The starting design was a 64-residue minibinder that laid two helices against the putative septation protein SpoVG from Eubacteriales. All structures and changes in binding described here were computed, not measured.

Target sequence: MNITDIRIRRIYQDTRLKALVSITVDNDLAVHDIKVIEGPERLFVAMPSRREESGTFRDIVHPITPEARQLLEGMILQKYEEHLALLEEEAEQEHRQS

Starting binder sequence: SLEKKAFLLDIYMSGVATMNNDLKHINAAIKKGGKKVPALKKLKARVKRDMKKWRAATLAELAQ

The predicted pose of the binder on its target:
Amino acid sequence: MNITDIRIRRIYQDTRLKALVSITVDNDLAVHDIKVIEGPERLFVAMPSRREESGTFRDIVHPITPEARQLLEGMILQKYEEHLALLEEEAEQEHRQS
Amino acid sequence: SLEKKAFLLDIYMSGVATMNNDLKHINAAIKKGGKKVPALKKLKARVKRDMKKWRAATLAELAQ
Repeated sequence: MNITDIRIRRIYQDTRLKALVSITVDNDLAVHDIKVIEGPERLFVAMPSRREESGTFRDIVHPITPEARQLLEGMILQKYEEHLALLEEEAEQEHRQS
Repeated sequence: SLEKKAFLLDIYMSGVATMNNDLKHINAAIKKGGKKVPALKKLKARVKRDMKKWRAATLAELAQ
């Protein structure tokens, strides 16, 4: 499985939901509404889900092996951290130039 | 507010769905066996601990 693009769509503050993410698989399939969530001890990635009639949530797109899960989560979290670092650099640069 | 608590619960349930899928696939990989089973058992234990802490943190926040 080749993750060919990762885009941080939105950044949130003051919530456990930290980002909305989209990925492209094999340059052919887009997956939207992937979430970066702040857990008690670490960030983790939640796959797109649908609320069922029972009130439970079911993932509609998700990895099916531990290796794919770890690879996907690692790539998304790395992209998220890179995106935050870029935003932080831009904020510091604006502060110095003002 | 009720909107903020509903949003928190939605995020919590999304995390639960993801972690339940994680456990399902880790368990399947353990059943297949092989040299990665010890590492898979450590990963399983970590996911279970994360779920317990995630639930506890969410309940505490909802009680506010």

On binder helix 1, Phe7 and Ile11 rested against target Leu17, Met19 met target Phe44, Thr18 and His25 hydrogen-bonded to the target backbone, and Asp22 paired with target Arg69. Helix 2 placed Trp54 across target Arg16, Ile37, Gly39 and Phe44, and formed salt bridges through Lys36, Asp50, Lys53 and Glu61. Each variant was made from and compared with the parent sequence, meaning the best design up to that point.

T18I+N21S was predicted to weaken binding. In the parent, Thr18 touched target Ala46 and hydrogen-bonded to the backbone of target Met47, while Asn21 bonded to target Asp59. The variant could not be placed reliably, so its contacts were unknown. Isoleucine lacks threonine's hydroxyl, a possible cause, but the two substitutions could not be separated.

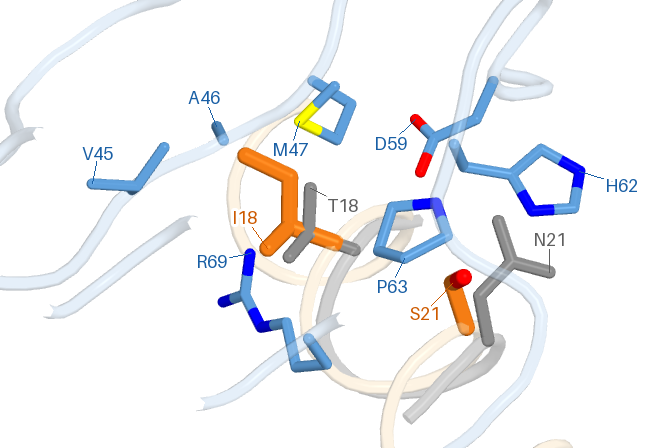
T18I+N21S overlaid on the parent's pose near target Ala46, Met47 and Asp59, with old side chains gray, new ones orange and target residues blue. The close-ups each come from a single predicted structure, whose polar contacts are dashed; the text follows the consensus of the predictions, so the two can differ.

For I11Y+A17Q, predicted affinity was much lower. Binder Ile11 had fitted against target Leu17 and Ile37, and binder Ala17 against target Phe57. No dependable model of the complex emerged. Both replacements are larger and more polar, and either may have crowded its nonpolar site.

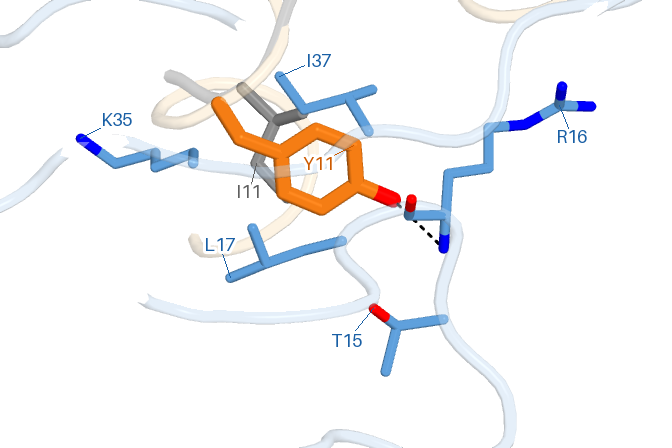
I11Y beside target Leu17, Lys35 and Ile37.

K53Q+E61V was predicted to destabilize the complex. Binder Gln53 still lay against target Pro40 and Glu41, but a hydrogen bond replaced the salt bridge to that glutamate. Binder Val61 gave up the salt bridge to target Arg16, which also lost its bond to the backbone of binder Ala57. Removing complementary charges was the likely cost.

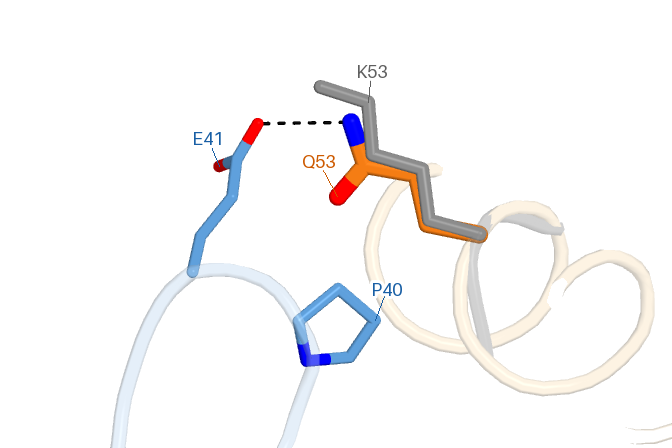
K53Q next to target Pro40 and Glu41.

The D10M+M19I variant had lower predicted affinity. Binder Met10 touched target Phe57 as the aspartate had, whereas Ile19 no longer reached target Phe44. Binder Trp54 and Ala57 also lost contacts around target Arg16. The shorter, branched isoleucine may have been a poor stand-in for a long, flexible methionine.

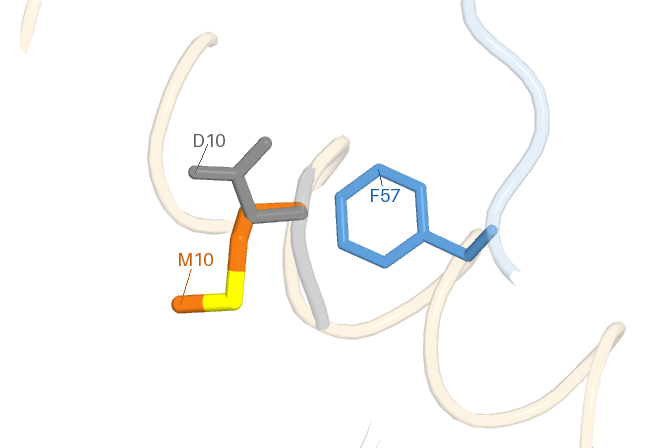
D10M with target Phe57.

M13Q+W54M was predicted to strengthen binding. Binder Gln13 kept the contact with target Phe57, and its amide added a hydrogen bond to the backbone of target Gly55. Of the tryptophan's broad footprint, Met54 retained only target Phe44. The gain could have come from the new bond, from an easier fit of the flexible methionine, or from both. This variant became the parent sequence.

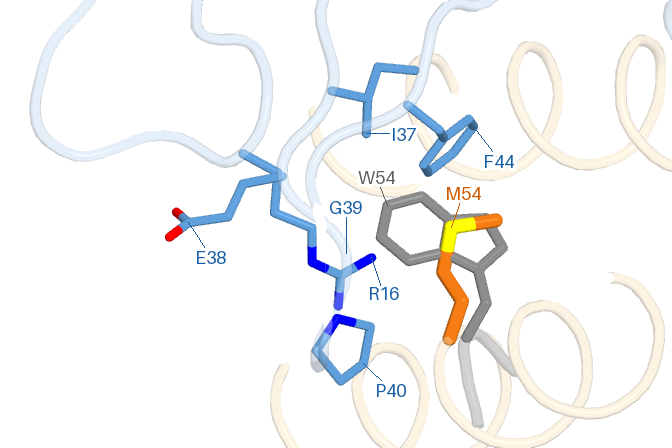
W54M among target Arg16, Ile37, Gly39 and Phe44.

Q13E+T18V was predicted to be very harmful. The parent's Gln13 had bonded to target Gly55, and its Thr18 to target Met47 and Asp59. The variant's position was too uncertain to assign contacts. Valine has threonine's shape without its hydroxyl, and glutamate cannot donate a hydrogen bond as glutamine can, so polar interactions may have suffered at either site.

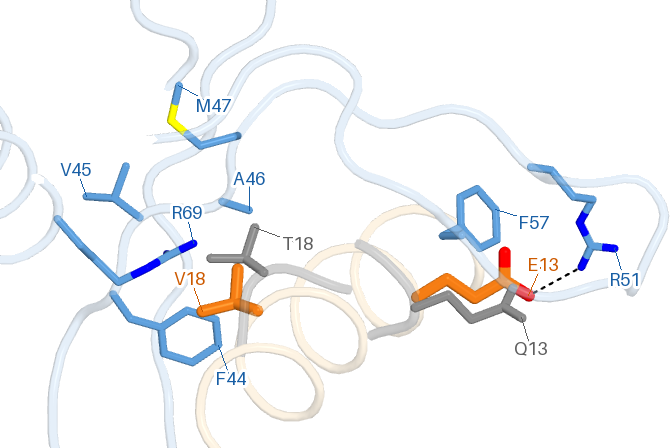
Q13E+T18V with target Ala46, Met47 and Phe57.

L43E+A57T left predicted affinity essentially unchanged. Binder Glu43 only grazed target Gln70, where leucine had packed, and Thr57 hydrogen-bonded to target Arg16 as the alanine backbone had. Target Glu41 lost a salt bridge with binder Arg49 but also escaped the like charge of binder Asp50, effects that may have offset each other. Neither substitution was kept.

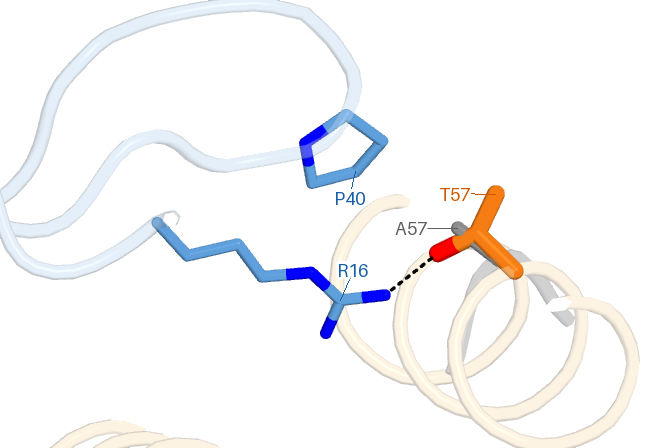
A57T near target Arg16 and Pro40.

G15M+D22Y was predicted to be harmless, with no clear benefit. Binder Met15 reached target Ile37, which glycine had scarcely touched. Binder Tyr22 gave up the salt bridge to target Arg69 and lay against that residue and target Pro66. Added packing plausibly balanced the lost charge pair, and the parent was retained.

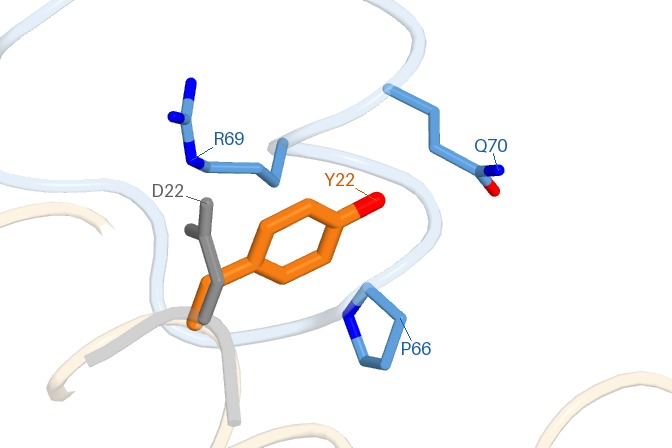
D22Y alongside target Pro66, Arg69 and Gln70.

With K53A+T58I, predicted affinity fell sharply. Binder Ala53 still touched target Pro40 but had no salt bridge to target Glu41. Binder Ile58 could not reproduce threonine's hydrogen bond to target Arg16, and the salt bridge from binder Glu61 disappeared too. New contacts between binder Tyr12 and that arginine apparently did not make up for these polar losses along helix 2.

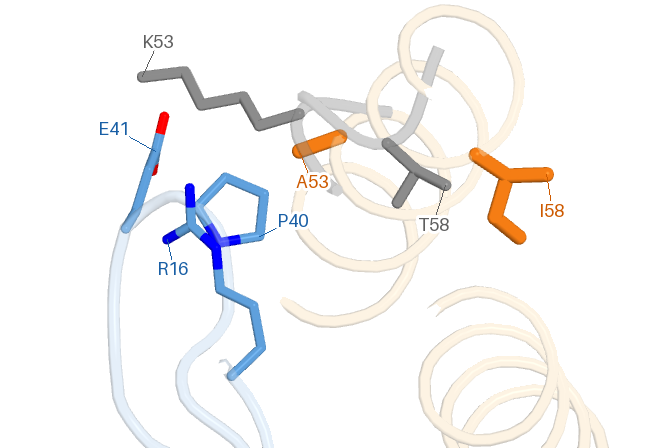
K53A+T58I with target Arg16, Pro40 and Glu41.

M19I+R49H was predicted to weaken binding. Binder Ile19 again fell short of target Phe44, and binder His49 offered target Glu41 a hydrogen bond in place of a salt bridge. Several hydrogen bonds from helix 1 were also lost. A second decline with M19I suggested that methionine's reach mattered, although the substitution was paired with another both times.

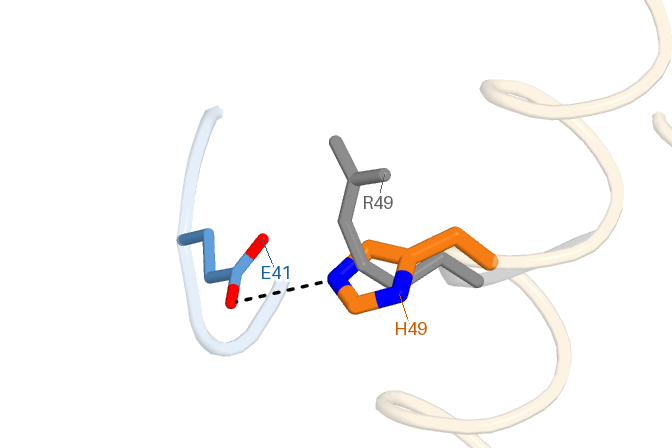
R49H beside target Glu41.

H25M+K53Y was predicted to destabilize the complex greatly. Binder Met25 spread along target Pro63 to Pro66 but lacked histidine's hydrogen bond to the Pro63 backbone. Binder Tyr53 exchanged the salt bridge with target Glu41 for contacts including a hydrogen bond to target Arg16. Binder Ile26 and Ala29 also came away from target Pro66. Wider contact at the substituted sites seemed not to compensate for the specific interactions displaced.

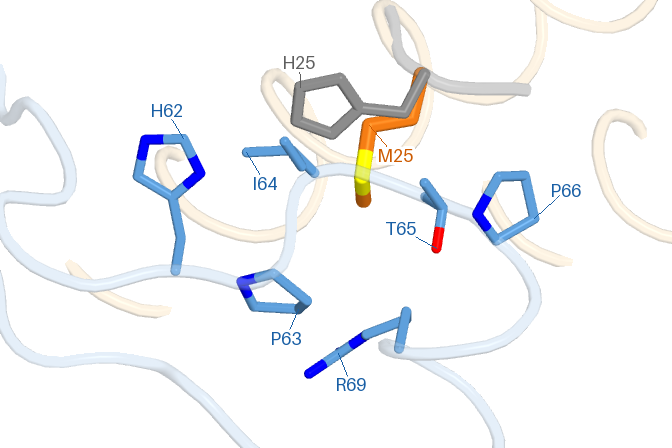
H25M with target His62 through Pro66 and Arg69.

Predicted binding was about the same for Q13Y+T18S. Binder Ser18 preserved threonine's contacts with target Ala46, Met47 and Asp59. Set beside the isoleucine and valine variants, this pointed to the hydroxyl as the useful feature. Binder Tyr13 stayed on target Phe57 without bonding to target Gly55, so that bond appeared dispensable here. The parent sequence did not change.

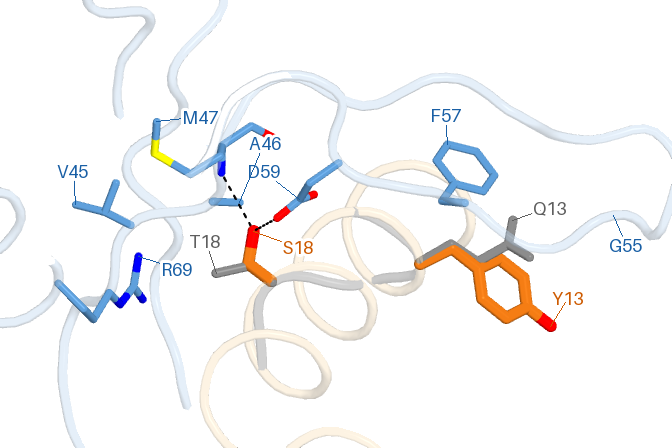
Q13Y+T18S near target Met47, Gly55, Phe57 and Asp59.

I11R+H25Q gave a far lower predicted affinity. In the parent, Ile11 sat on target Leu17 and Ile37, and His25 engaged target Pro63 and Ile64. The variant had no reliably modelled binding mode. A charged arginine would be expected to suit the nonpolar patch poorly, and glutamine may not have matched the geometry of the histidine ring.

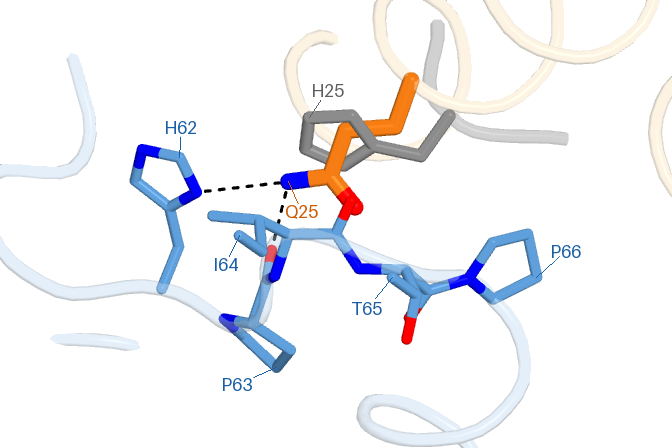
H25Q next to target Pro63 and Ile64.

F7Y+E61F was predicted to weaken binding substantially. Binder Tyr7 touched target Leu17 just as phenylalanine had. Binder Phe61, however, made no lasting contact, and target Arg16 lost both that position's salt bridge and its hydrogen bond from binder Thr58. As in the E61V variant, removal of the acidic partner was a likely cause, though a cost from the added hydroxyl could not be excluded.

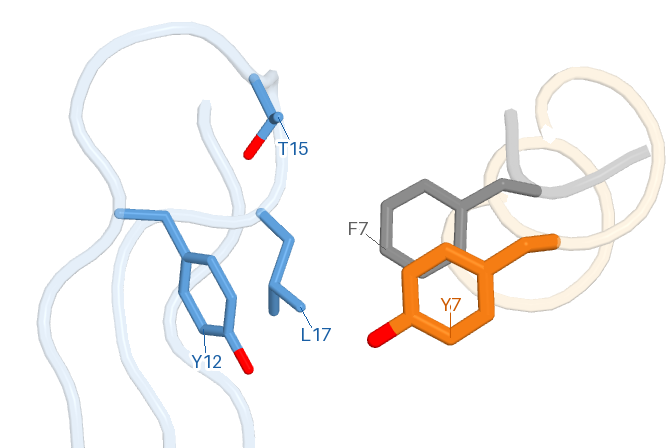
F7Y with target Tyr12, Thr15 and Leu17.

D22E+R49M was predicted to be neutral. Binder Glu22 remained against target Arg69 without the salt bridge, while binder Asn21 gained a hydrogen bond to that arginine. Binder Met49 no longer engaged target Glu41. Neither lost charge pair therefore seemed essential, but the variant was not carried forward.

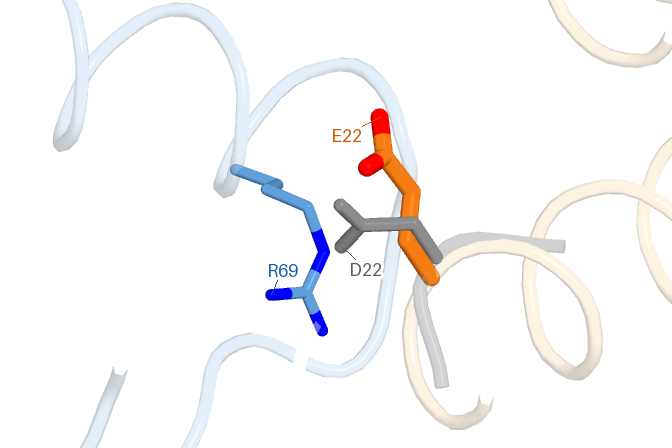
D22E beside target Arg69.

A large loss of affinity was predicted for G15R+D50Y. Binder Gly15 had faced target Ile37, Phe44 and Ala46 with minimal contact, and binder Asp50 had paired with target Arg42. The new complex could not be modelled with confidence. Since methionine had been tolerated at binder position 15, arginine's charge was a likelier problem than length alone, and losing the aspartate may also have contributed.

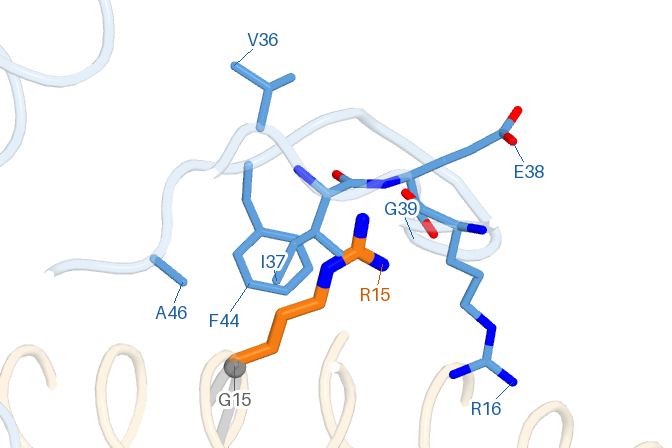
G15R overlaid on the parent's pose near target Ile37, Phe44 and Ala46.

K36R+M54I was predicted to be harmful. Binder Arg36 kept the positive charge yet hardly reached target Glu67, lysine's salt-bridge partner. Binder Ile54 still touched target Phe44, but Gln13, His25 and Thr58 lost hydrogen bonds to the target, while binder Tyr12 gained contacts. This pattern suggested a shift in how the helices sat, which could not be assigned to either substitution.

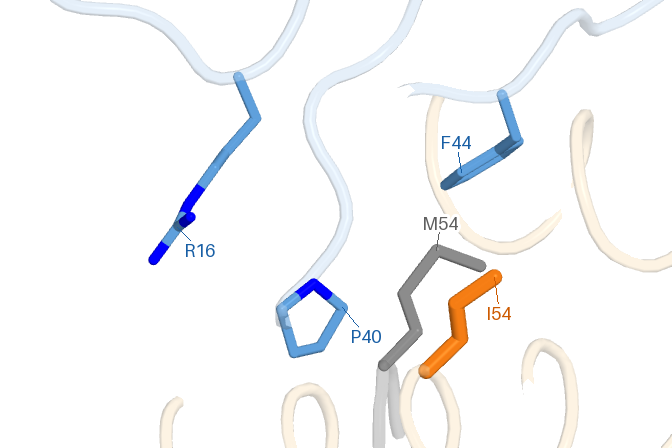
M54I among target Arg16, Pro40 and Phe44.

For N21S+V47L, predicted affinity was higher. Binder Asn21 had bonded to target Asp59 and rested on target His62, whereas serine only brushed them. Neither valine nor leucine at binder position 47 made steady contact with the target, so the contacts did not explain the gain. The result did make T18I the more probable liability in the earlier T18I+N21S variant. Both N21S and V47L were carried into the parent sequence.

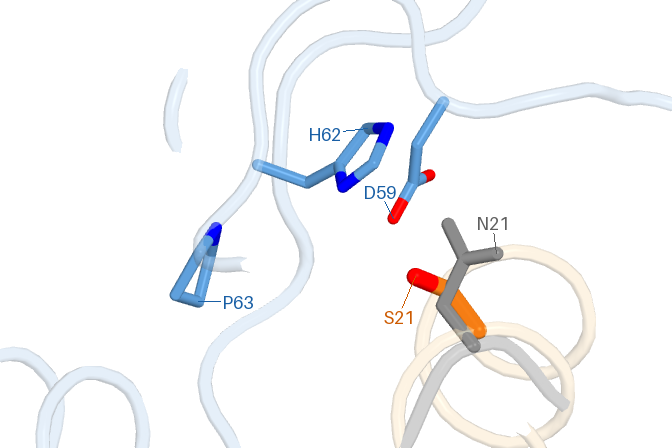
N21S with target Asp59, His62 and Pro63.

G15Y+D22Y was predicted to destabilize the complex. Binder Tyr22 again traded its salt bridge for packing on target Pro66 and Arg69. Unlike glycine, binder Tyr15 pressed on target Phe44, while binder Met19 lost its contact there and binder Arg49 parted from target Glu41. Because D22Y had been tolerated with G15M, albeit in an earlier parent, the bulky ring at position 15 was the likelier cause.

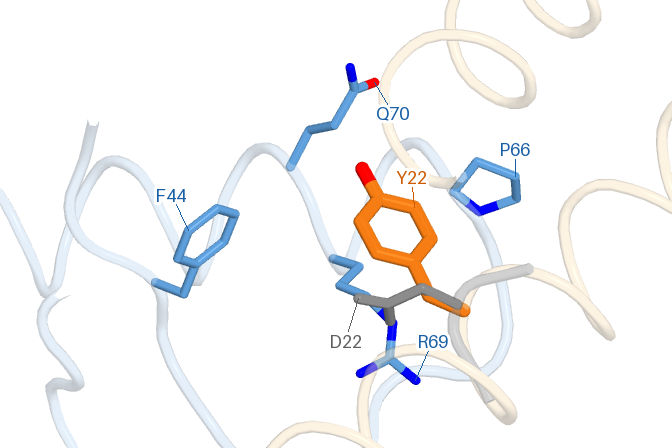
D22Y near target Phe44, Pro66, Arg69 and Gln70.

The best design overall carried M13Q+N21S+V47L+W54M. Its predicted affinity was much higher than that of the starting design, and its interface was modelled with confidence.

Final binder sequence: SLEKKAFLLDIYQSGVATMNSDLKHINAAIKKGGKKVPALKKLKARLKRDMKKMRAATLAELAQ

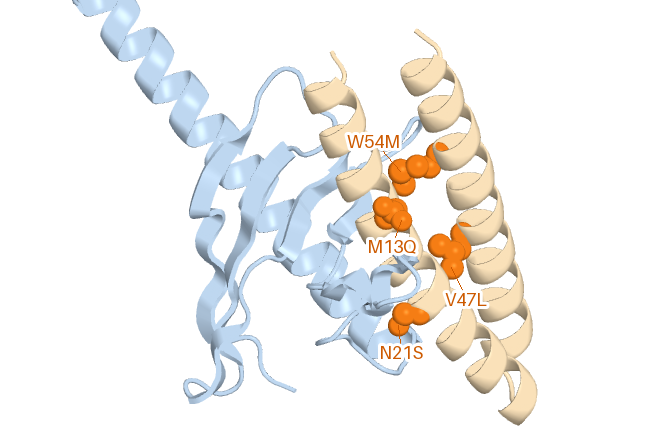
The final complex, with the target pale blue, the binder pale orange and side chains that differ from the start shown as orange spheres.

Taken together, the predictions favored well-fitted nonpolar contacts combined with specific polar anchors, although paired substitutions left each position's role an inference. On binder helix 1, they favored isoleucine at 11 against target Leu17 and Ile37, a small hydroxyl side chain at 18 for target Met47 and Asp59, methionine at 19 to reach target Phe44, and histidine at 25 for the backbone of target Pro63. On helix 2, they favored lysine at 53 opposite target Glu41, and glutamate at 61 with threonine at 58 around target Arg16. Glutamine at 13 with methionine at 54, and serine at 21 with leucine at 47, were favored as pairs.

Binder positions 22, 43, 49 and 57 accepted some changes with little predicted effect. The predictions argued against large polar residues at 11, charged or aromatic ones at 15, removal of the hydroxyl at 18, and loss of the charges at 53 and 61. Extra packing alone did not raise predicted affinity where it replaced those anchors.